# A nanobody against a death-on-curing family toxin

The target is a type II toxin-antitoxin system death-on-curing family toxin from Nocardia cyriacigeorgica, possibly just one domain of it.

Target sequence: MINSVVLGGSAEIRDAGLLAAAATRPDAVLAGQDAYPTIEEKAAAVLHSVVRTRPFVRGNKATGWIACRMMLRCQKKRPSLSTAEAYDLIDELVTVDMSVAELVAAMKITDG

Starting nanobody: EVQLVESGGGLVQAGGFLRLSCELRGSKLIFHAMAWFRQAPGKEREFVAGMDVNGNTEEFVKGRFTISRDNAKSTVYLQMSSLKPEDTAIYFCARGVVTGSWSSLSNYDYWGRGTQVTVSS

Structure prediction before any mutation:
């Protein structure tokens, strides 16, 4: 799943360890079970990690959002937010931490 | 810093009505589930009403309490009517996400300090 997202193509990596952690987070196992079993949770986990840990010198918000949308699109899903609402959501994530579960709910993900 | 500030509590006679307010500060209301809980002395905190990010509501006190919100004021309301002495409690506002039962306290990561509602006969 993470291999379908081209995060490693970014020109300005600040912390390669944090980038690797973000790329592998969707496949995390907790207590013998997938921590993020759905594509929605996996995509939100990538978004959360890239925005909060900032593995790139710049473009972390845009990169995280694009990666999240690309992961969802591979399963024919999309966030049902306006452009303005998406900016507000990313701002909320930056300024007030949100759990992966909160992110999934807030994105209002739908088929299409 | 995220803060939940309840107001509107007080003393009211049985059969009366009251509107509680909860202002969410330092966070955007539209991205979170919001709920009202209450706790009477010696009892466990219990779910009263909630609203998810899609505007879907759940109300435990059917027909008497209604939850609503005003996103422009970053405020959630609990409209209480036909109040009874048994409704006497501290009422708390909470912010979180509903991933199962509304009454699960682990769904909520921020809580207000509460506002006292006292209903006299």
């Amino acid at each position: 799943m993470i291999n379908s997202v081209v995060l490693g193509g970014s020109a300005e990596i600040r912390d390669a360890g944090l980038l690797a952690a973000a790329a592998t987070r969707p496949d995390a196992v907790l207590a013998g079970q997938d921590a993020y079993p759905t594509i929605e949770e996996k995509a939100a986990a990538v978004l959360h990690s890239v925005v909060r840990t900032r593995p790139f010198v710049r473009g972390n918000k845009a990169t995280g959002w694009i990666a999240c949308r690309m992961m969802l699109r591979c399963q024919k899903k999309r966030p049902s937010l306006s452009t303005a609402e998406a900016y507000d959501l990313i701002d909320e994530l930056v300024t007030v931490d949100m759990s992966v579960a909160e992110l999934v709910a807030a994105m209002k993900i739908t088929d299409g | 810093e995220v803060q939940l500030v309840e107001s509107g509590g007080g003393l009211v006679q049985a059969g009366g009505f009251l509107r509680l307010s909860c202002e969410l500060r330092g966070s955007k209301l539209i991205f979170h589930a919001m709920a009202w809980f209450r706790q009477a002395p010696g009892k466990e905190r219990e779910f009263v009403a909630g609203m998810d990010v899609n505007g879907n509501t759940e109300e435990f006190v059917k027909g008497r309490f209604t939850i609503s919100r005003d996103n422009a004021k970053s405020t959630v309301y609990l409209q209480m009517s036909s109040l009874k002495p048994e409704d006497t409690a501290i009422y708390f506002c909470a912010r979180g996400v509903v991933t199962g039962s509304w009454s699960s306290l682990s769904n909520y990561d921020y809580w207000g300090r509460g506002t006292q509602v006292t209903v006299s006969s």

Numbering runs sequentially along each chain, with no antibody scheme. Every structure here is computed, and every effect comes from assessing a predicted interface, so nothing is measured.

The nanobody sits on an acidic, largely helical surface. In CDR1, F31 lies against target D88, L89, E92 and A106. S27, K28 and H32 hydrogen-bond to target E92, with K28 also pairing with D91 and H32 reaching E102 and M98. Framework V2 touches target V96, and V53 in CDR2 touches target A105. In CDR3, R95 forms a salt bridge with target E102, V97 rests against A101 and E102, and D109 lies near E102.

## Round 1: F31R

Does F31R raise predicted binding? It doesn't; it lowers it. The CDR1 phenylalanine covers target L89 and A106, along with D88 and E92, while the arginine variant cannot be placed reliably. Despite the neighbouring acids, a flexible, charged chain seems a poor cover for this nonpolar spot. F31 stays.

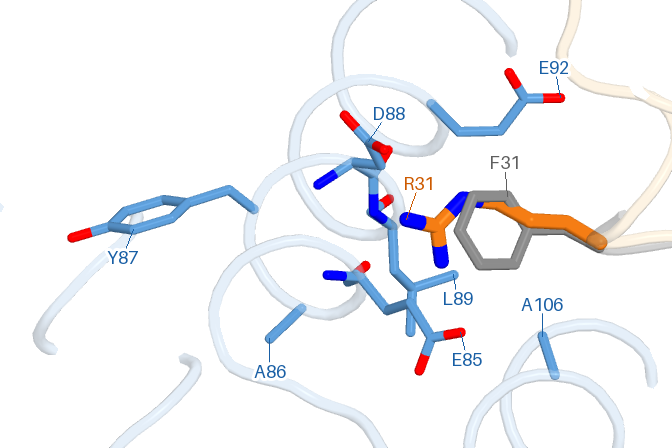
F31R laid onto the earlier pose near target D88, L89, E92 and A106, with the old side chain gray, the new one orange and target residues blue. Dashes in these pictures mark polar contacts in a single prediction; some don't hold up in repeat predictions, and the text doesn't count them.

## Round 2: F31I

Is F31I predicted to strengthen or weaken binding? To weaken it, and the modelled placement is again uncertain. Isoleucine is hydrophobic but shorter and branched, so it may fail to span target L89 and A106 as the flat ring does. The swap is dropped.

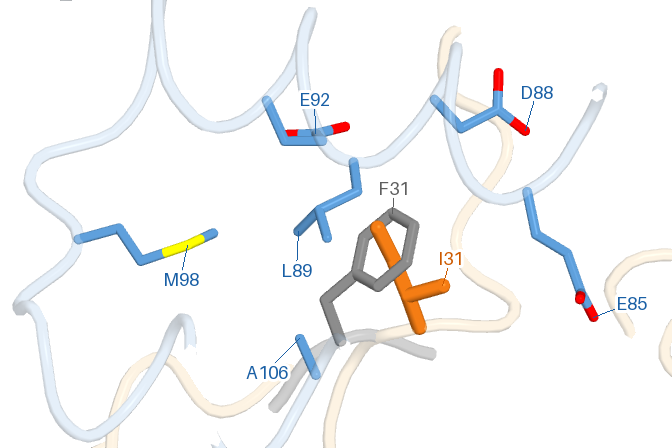
F31I with target D88, L89, E92 and A106.

## Round 3: F31Y

Does F31Y improve recognition of the target? No, predicted recognition worsens, with no dependable pose. Tyrosine keeps the ring but adds a hydroxyl, which may lack room or a partner. Together, these variants suggest a site suited to phenylalanine's shape and wholly nonpolar side chain, so F31 remains.

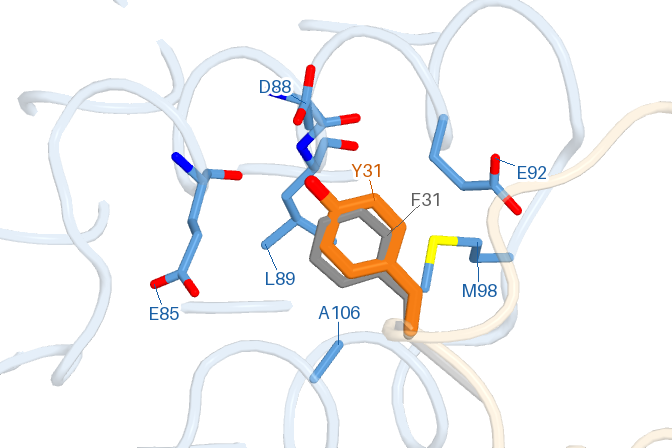
F31Y laid onto the earlier pose near target D88, L89, E92 and A106.

## Round 4: T99I

Should T99I bind worse than the running best? No, it is predicted to bind better. The CDR3 threonine only grazes target A101, whereas isoleucine settles against it. A slightly larger, nonpolar branched chain plausibly suits alanine's methyl group. T99I joins the running best.

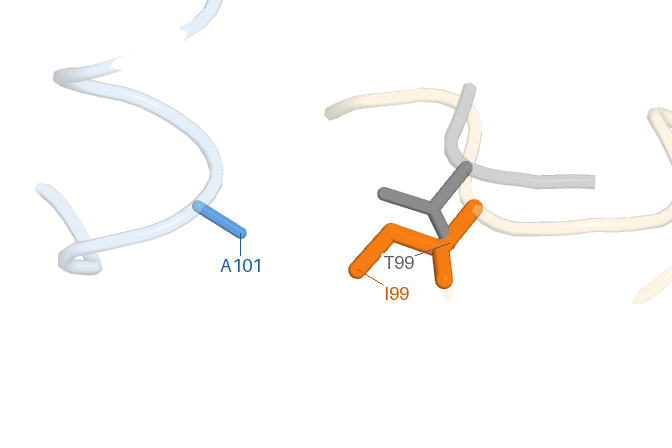
T99I beside target A101.

## Round 5: Y110E

What is the expected outcome of Y110E? Probably much weaker binding, with no trustworthy pose. This CDR3 tyrosine has no consistent target contact at this stage, so lost contacts don't explain it. Glutamate may be repelled by the acidic surface, or the ring may support the loop. Y110 is kept.

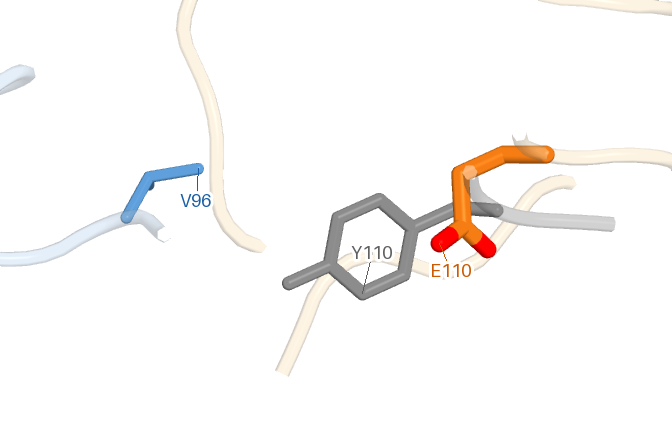
Y110E near target V96.

## Round 6: G26D

Does G26D raise predicted binding? No, it lowers it sharply. The CDR1 glycine just brushes target V96, and the aspartate variant has no reliable placement. The loop may need glycine's backbone freedom, and extra negative charge may be unwelcome. The swap is discarded.

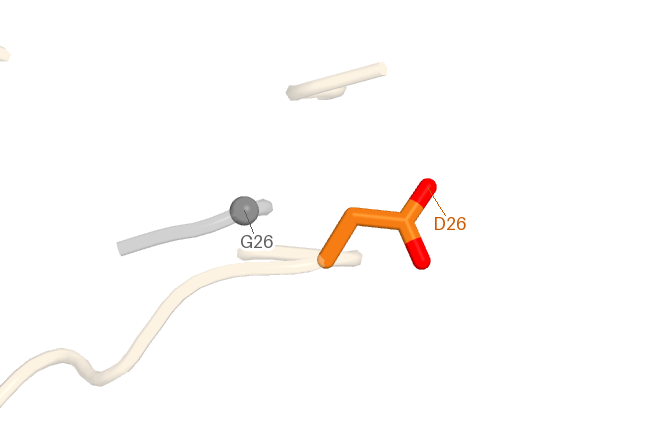
G26D, with no target residue close enough to be drawn.

## Round 7: H32Y

Is H32Y predicted to strengthen or weaken binding? To strengthen it greatly. The CDR1 histidine hydrogen-bonds to target E92 and E102 and lies against E92 and M98. Tyrosine keeps the E92 bond and that packing, but now leans on E102 instead of bonding to it. The larger ring probably fills this space better while still offering E92 a donor. H32Y is carried forward alongside T99I.

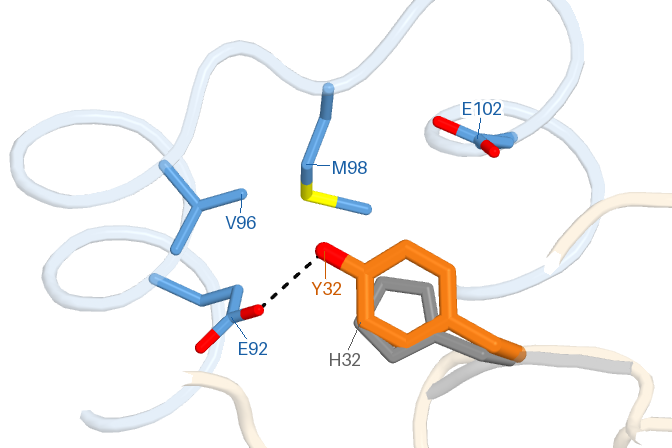
H32Y among target E92, V96, M98 and E102.

## Round 8: I30R

Does I30R improve recognition? No, predicted recognition is far worse, and the pose becomes doubtful. I30 in CDR1 makes no lasting target contact, so the contacts give no explanation. It may help shape the loop that presents F31 and Y32, and it stays.

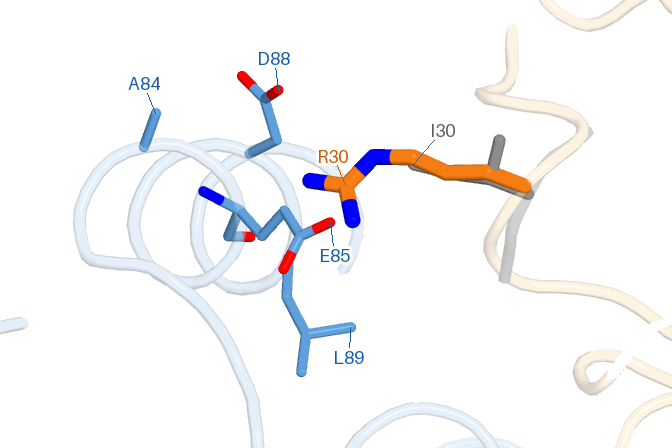
I30R laid onto the earlier pose near target A84, E85, D88 and L89.

## Round 9: G96N

Should G96N bind worse than the running best? Yes, far worse by prediction. The binder's G96, in CDR3, lightly touches target E102, while the asparagine variant finds no convincing position. A side chain here might crowd E102 or distort the loop beside binder R95. Glycine is retained.

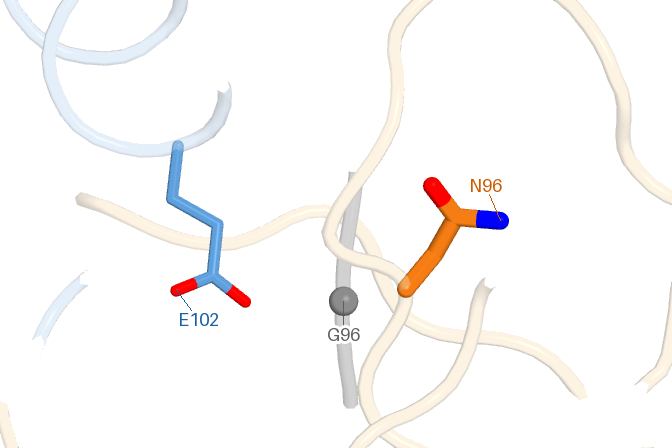
G96N laid onto the earlier pose near target E102.

## Round 10: V97K

What is the expected outcome of V97K? Probably greatly diminished binding. The binder's CDR3 valine nestles against target A101 and E102, but with lysine the complex cannot be modelled reliably. Although lysine could in principle pair with E102, the spot seems to favor a compact, nonpolar group. The swap is dropped.

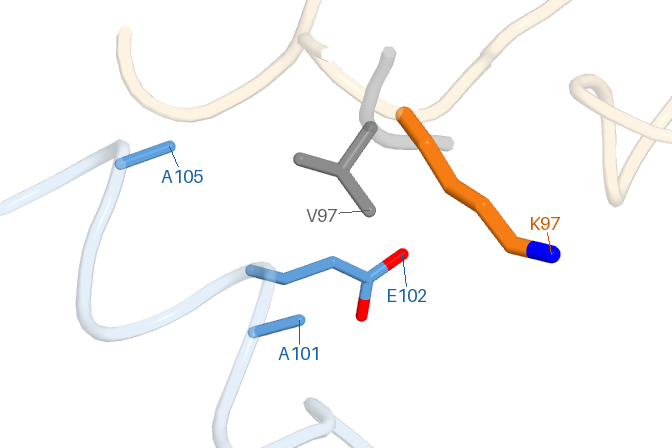
V97K with target A101, E102 and A105.

## Round 11: I99F

Does I99F raise predicted binding? It doesn't; it lowers it steeply. In the running best, this CDR3 isoleucine now only skims target A101, and phenylalanine leaves the pose uncertain. Given the earlier gain over threonine, the position may favor a moderate, branched hydrophobe, with a ring too bulky. I99 stays.

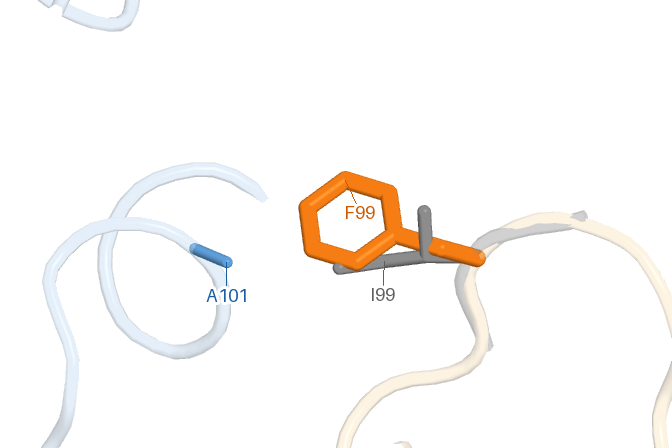
I99F laid onto the earlier pose near target A101.

## Round 12: S27P

Is S27P predicted to strengthen or weaken binding? To weaken it severely. The CDR1 serine hydrogen-bonds to target E92, whereas proline loses that bond and rests against target V96. Proline has no hydrogen-bond donor and restricts the backbone, and the new contact apparently cannot compensate. S27 is kept.

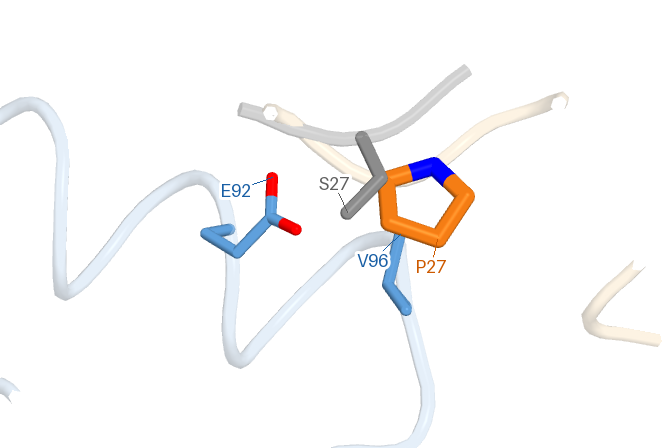
S27P beside target E92 and V96.

## Round 13: D109G

Does D109G improve recognition? Yes, predicted recognition improves. The CDR3 aspartate sits close to the like-charged target E102, while glycine makes no regular contact. Elsewhere, binder K28 gains a salt bridge with target D88, and binder Y110 now hydrogen-bonds to and lies against target D97. Relief of repulsion is a likely cause, though a more flexible loop may contribute. D109G enters the running best.

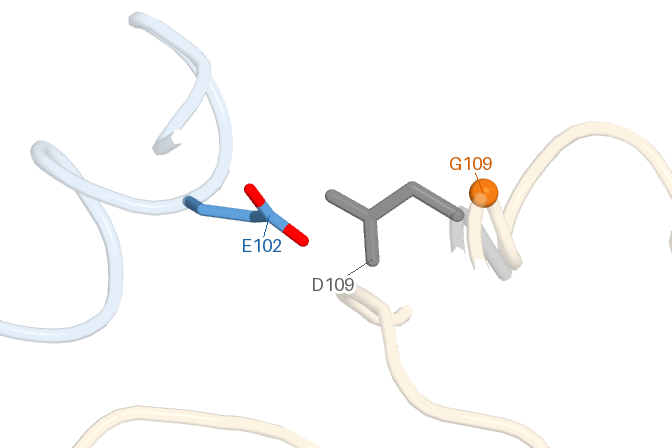
D109G near target E102.

## Round 14: R95M

Should R95M bind worse than the running best? Yes, it is expected to bind far worse. The CDR3 arginine forms a salt bridge with target E102 and a hydrogen bond to the backbone of target D97. Methionine can supply neither, which probably explains why its variant has no credible pose. R95 remains.

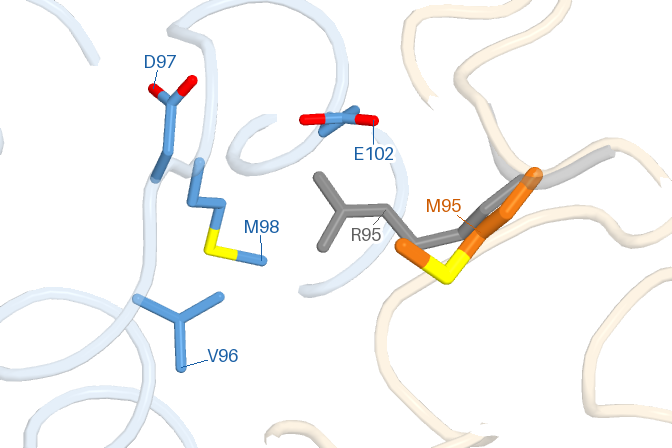
R95M laid onto the earlier pose near target V96, D97, M98 and E102.

## Round 15: N54S

What is the expected outcome of N54S? Probably unchanged binding. The CDR2 asparagine makes only glancing contact with target K108, and serine has no stable contact, while binder K28 picks up a salt bridge with target D91. This edge position seems to contribute little. The running best keeps N54.

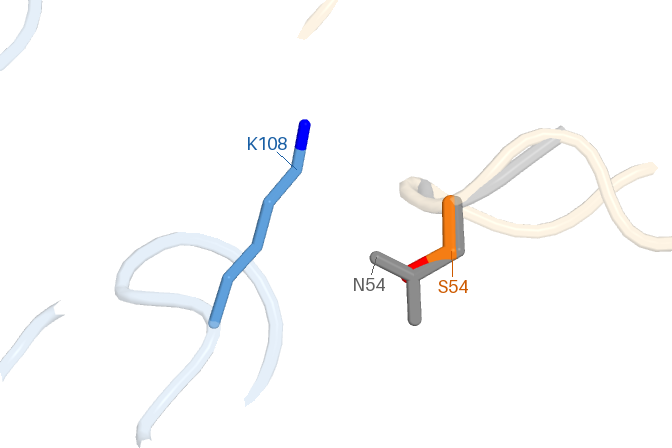
N54S near target K108.

## Round 16: V97A

Does V97A raise predicted binding? No, it stays about level. Like valine, alanine at this CDR3 position lies against target A101 and E102, and binder V53 gains contact with target K108. A small nonpolar group appears sufficient where lysine fares badly. The running best keeps V97.

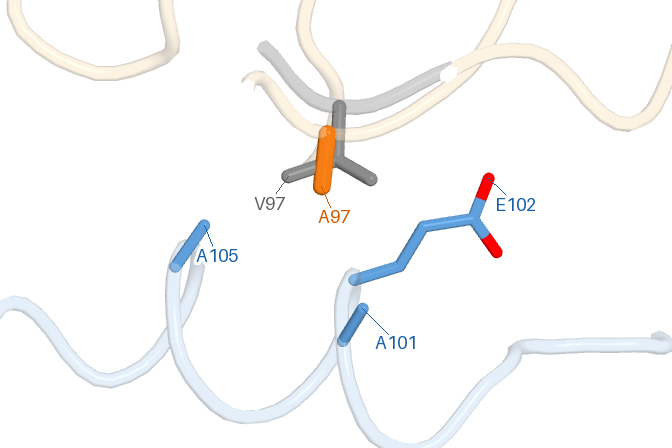
V97A with target A101, E102 and A105.

## The resulting design

The best design overall carries H32Y, T99I and D109G. It is predicted to bind far better than the start, and its interface is modelled with confidence.

Final sequence: EVQLVESGGGLVQAGGFLRLSCELRGSKLIFYAMAWFRQAPGKEREFVAGMDVNGNTEEFVKGRFTISRDNAKSTVYLQMSSLKPEDTAIYFCARGVVIGSWSSLSNYGYWGRGTQVTVSS

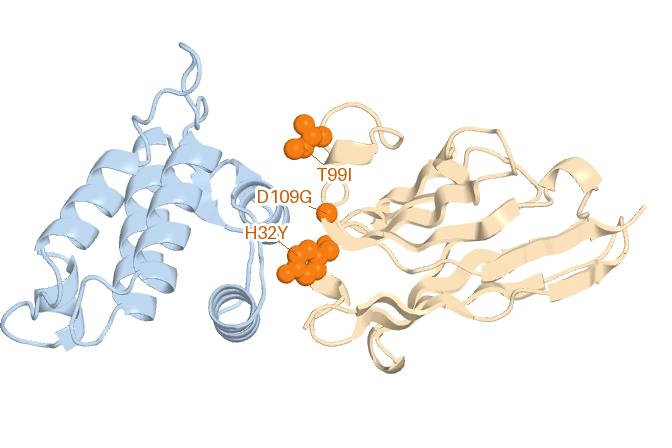
The whole final complex, with the target pale blue, the binder pale orange and the side chains that differ from the start as orange spheres.

## What does this target want from a binder?

In CDR1, the predictions favor phenylalanine at 31 over target L89 and A106, and tyrosine at 32 against E92, M98 and E102. They favor hydrogen-bond donors for target E92, as S27, Y32 and the K28 backbone provide. The K28 side chain pairs with target D88, though it is never varied, nor is V53 against target A105.

In CDR3, they favor arginine at 95 for target E102 and the D97 backbone, and tyrosine at 110 beside target D97. Near target A101, valine or alanine suits position 97 and isoleucine suits 99. Glycine is preferred to aspartate at 109.

They disfavor acidic side chains at binder positions 26, 109 and 110, proline at 27 and phenylalanine at 99. Positive charge is no general remedy on this acidic surface, since it lowers predicted binding at 30, 31 and 97. Binder G26, I30 and G96 appear worth keeping even though they make little or no contact.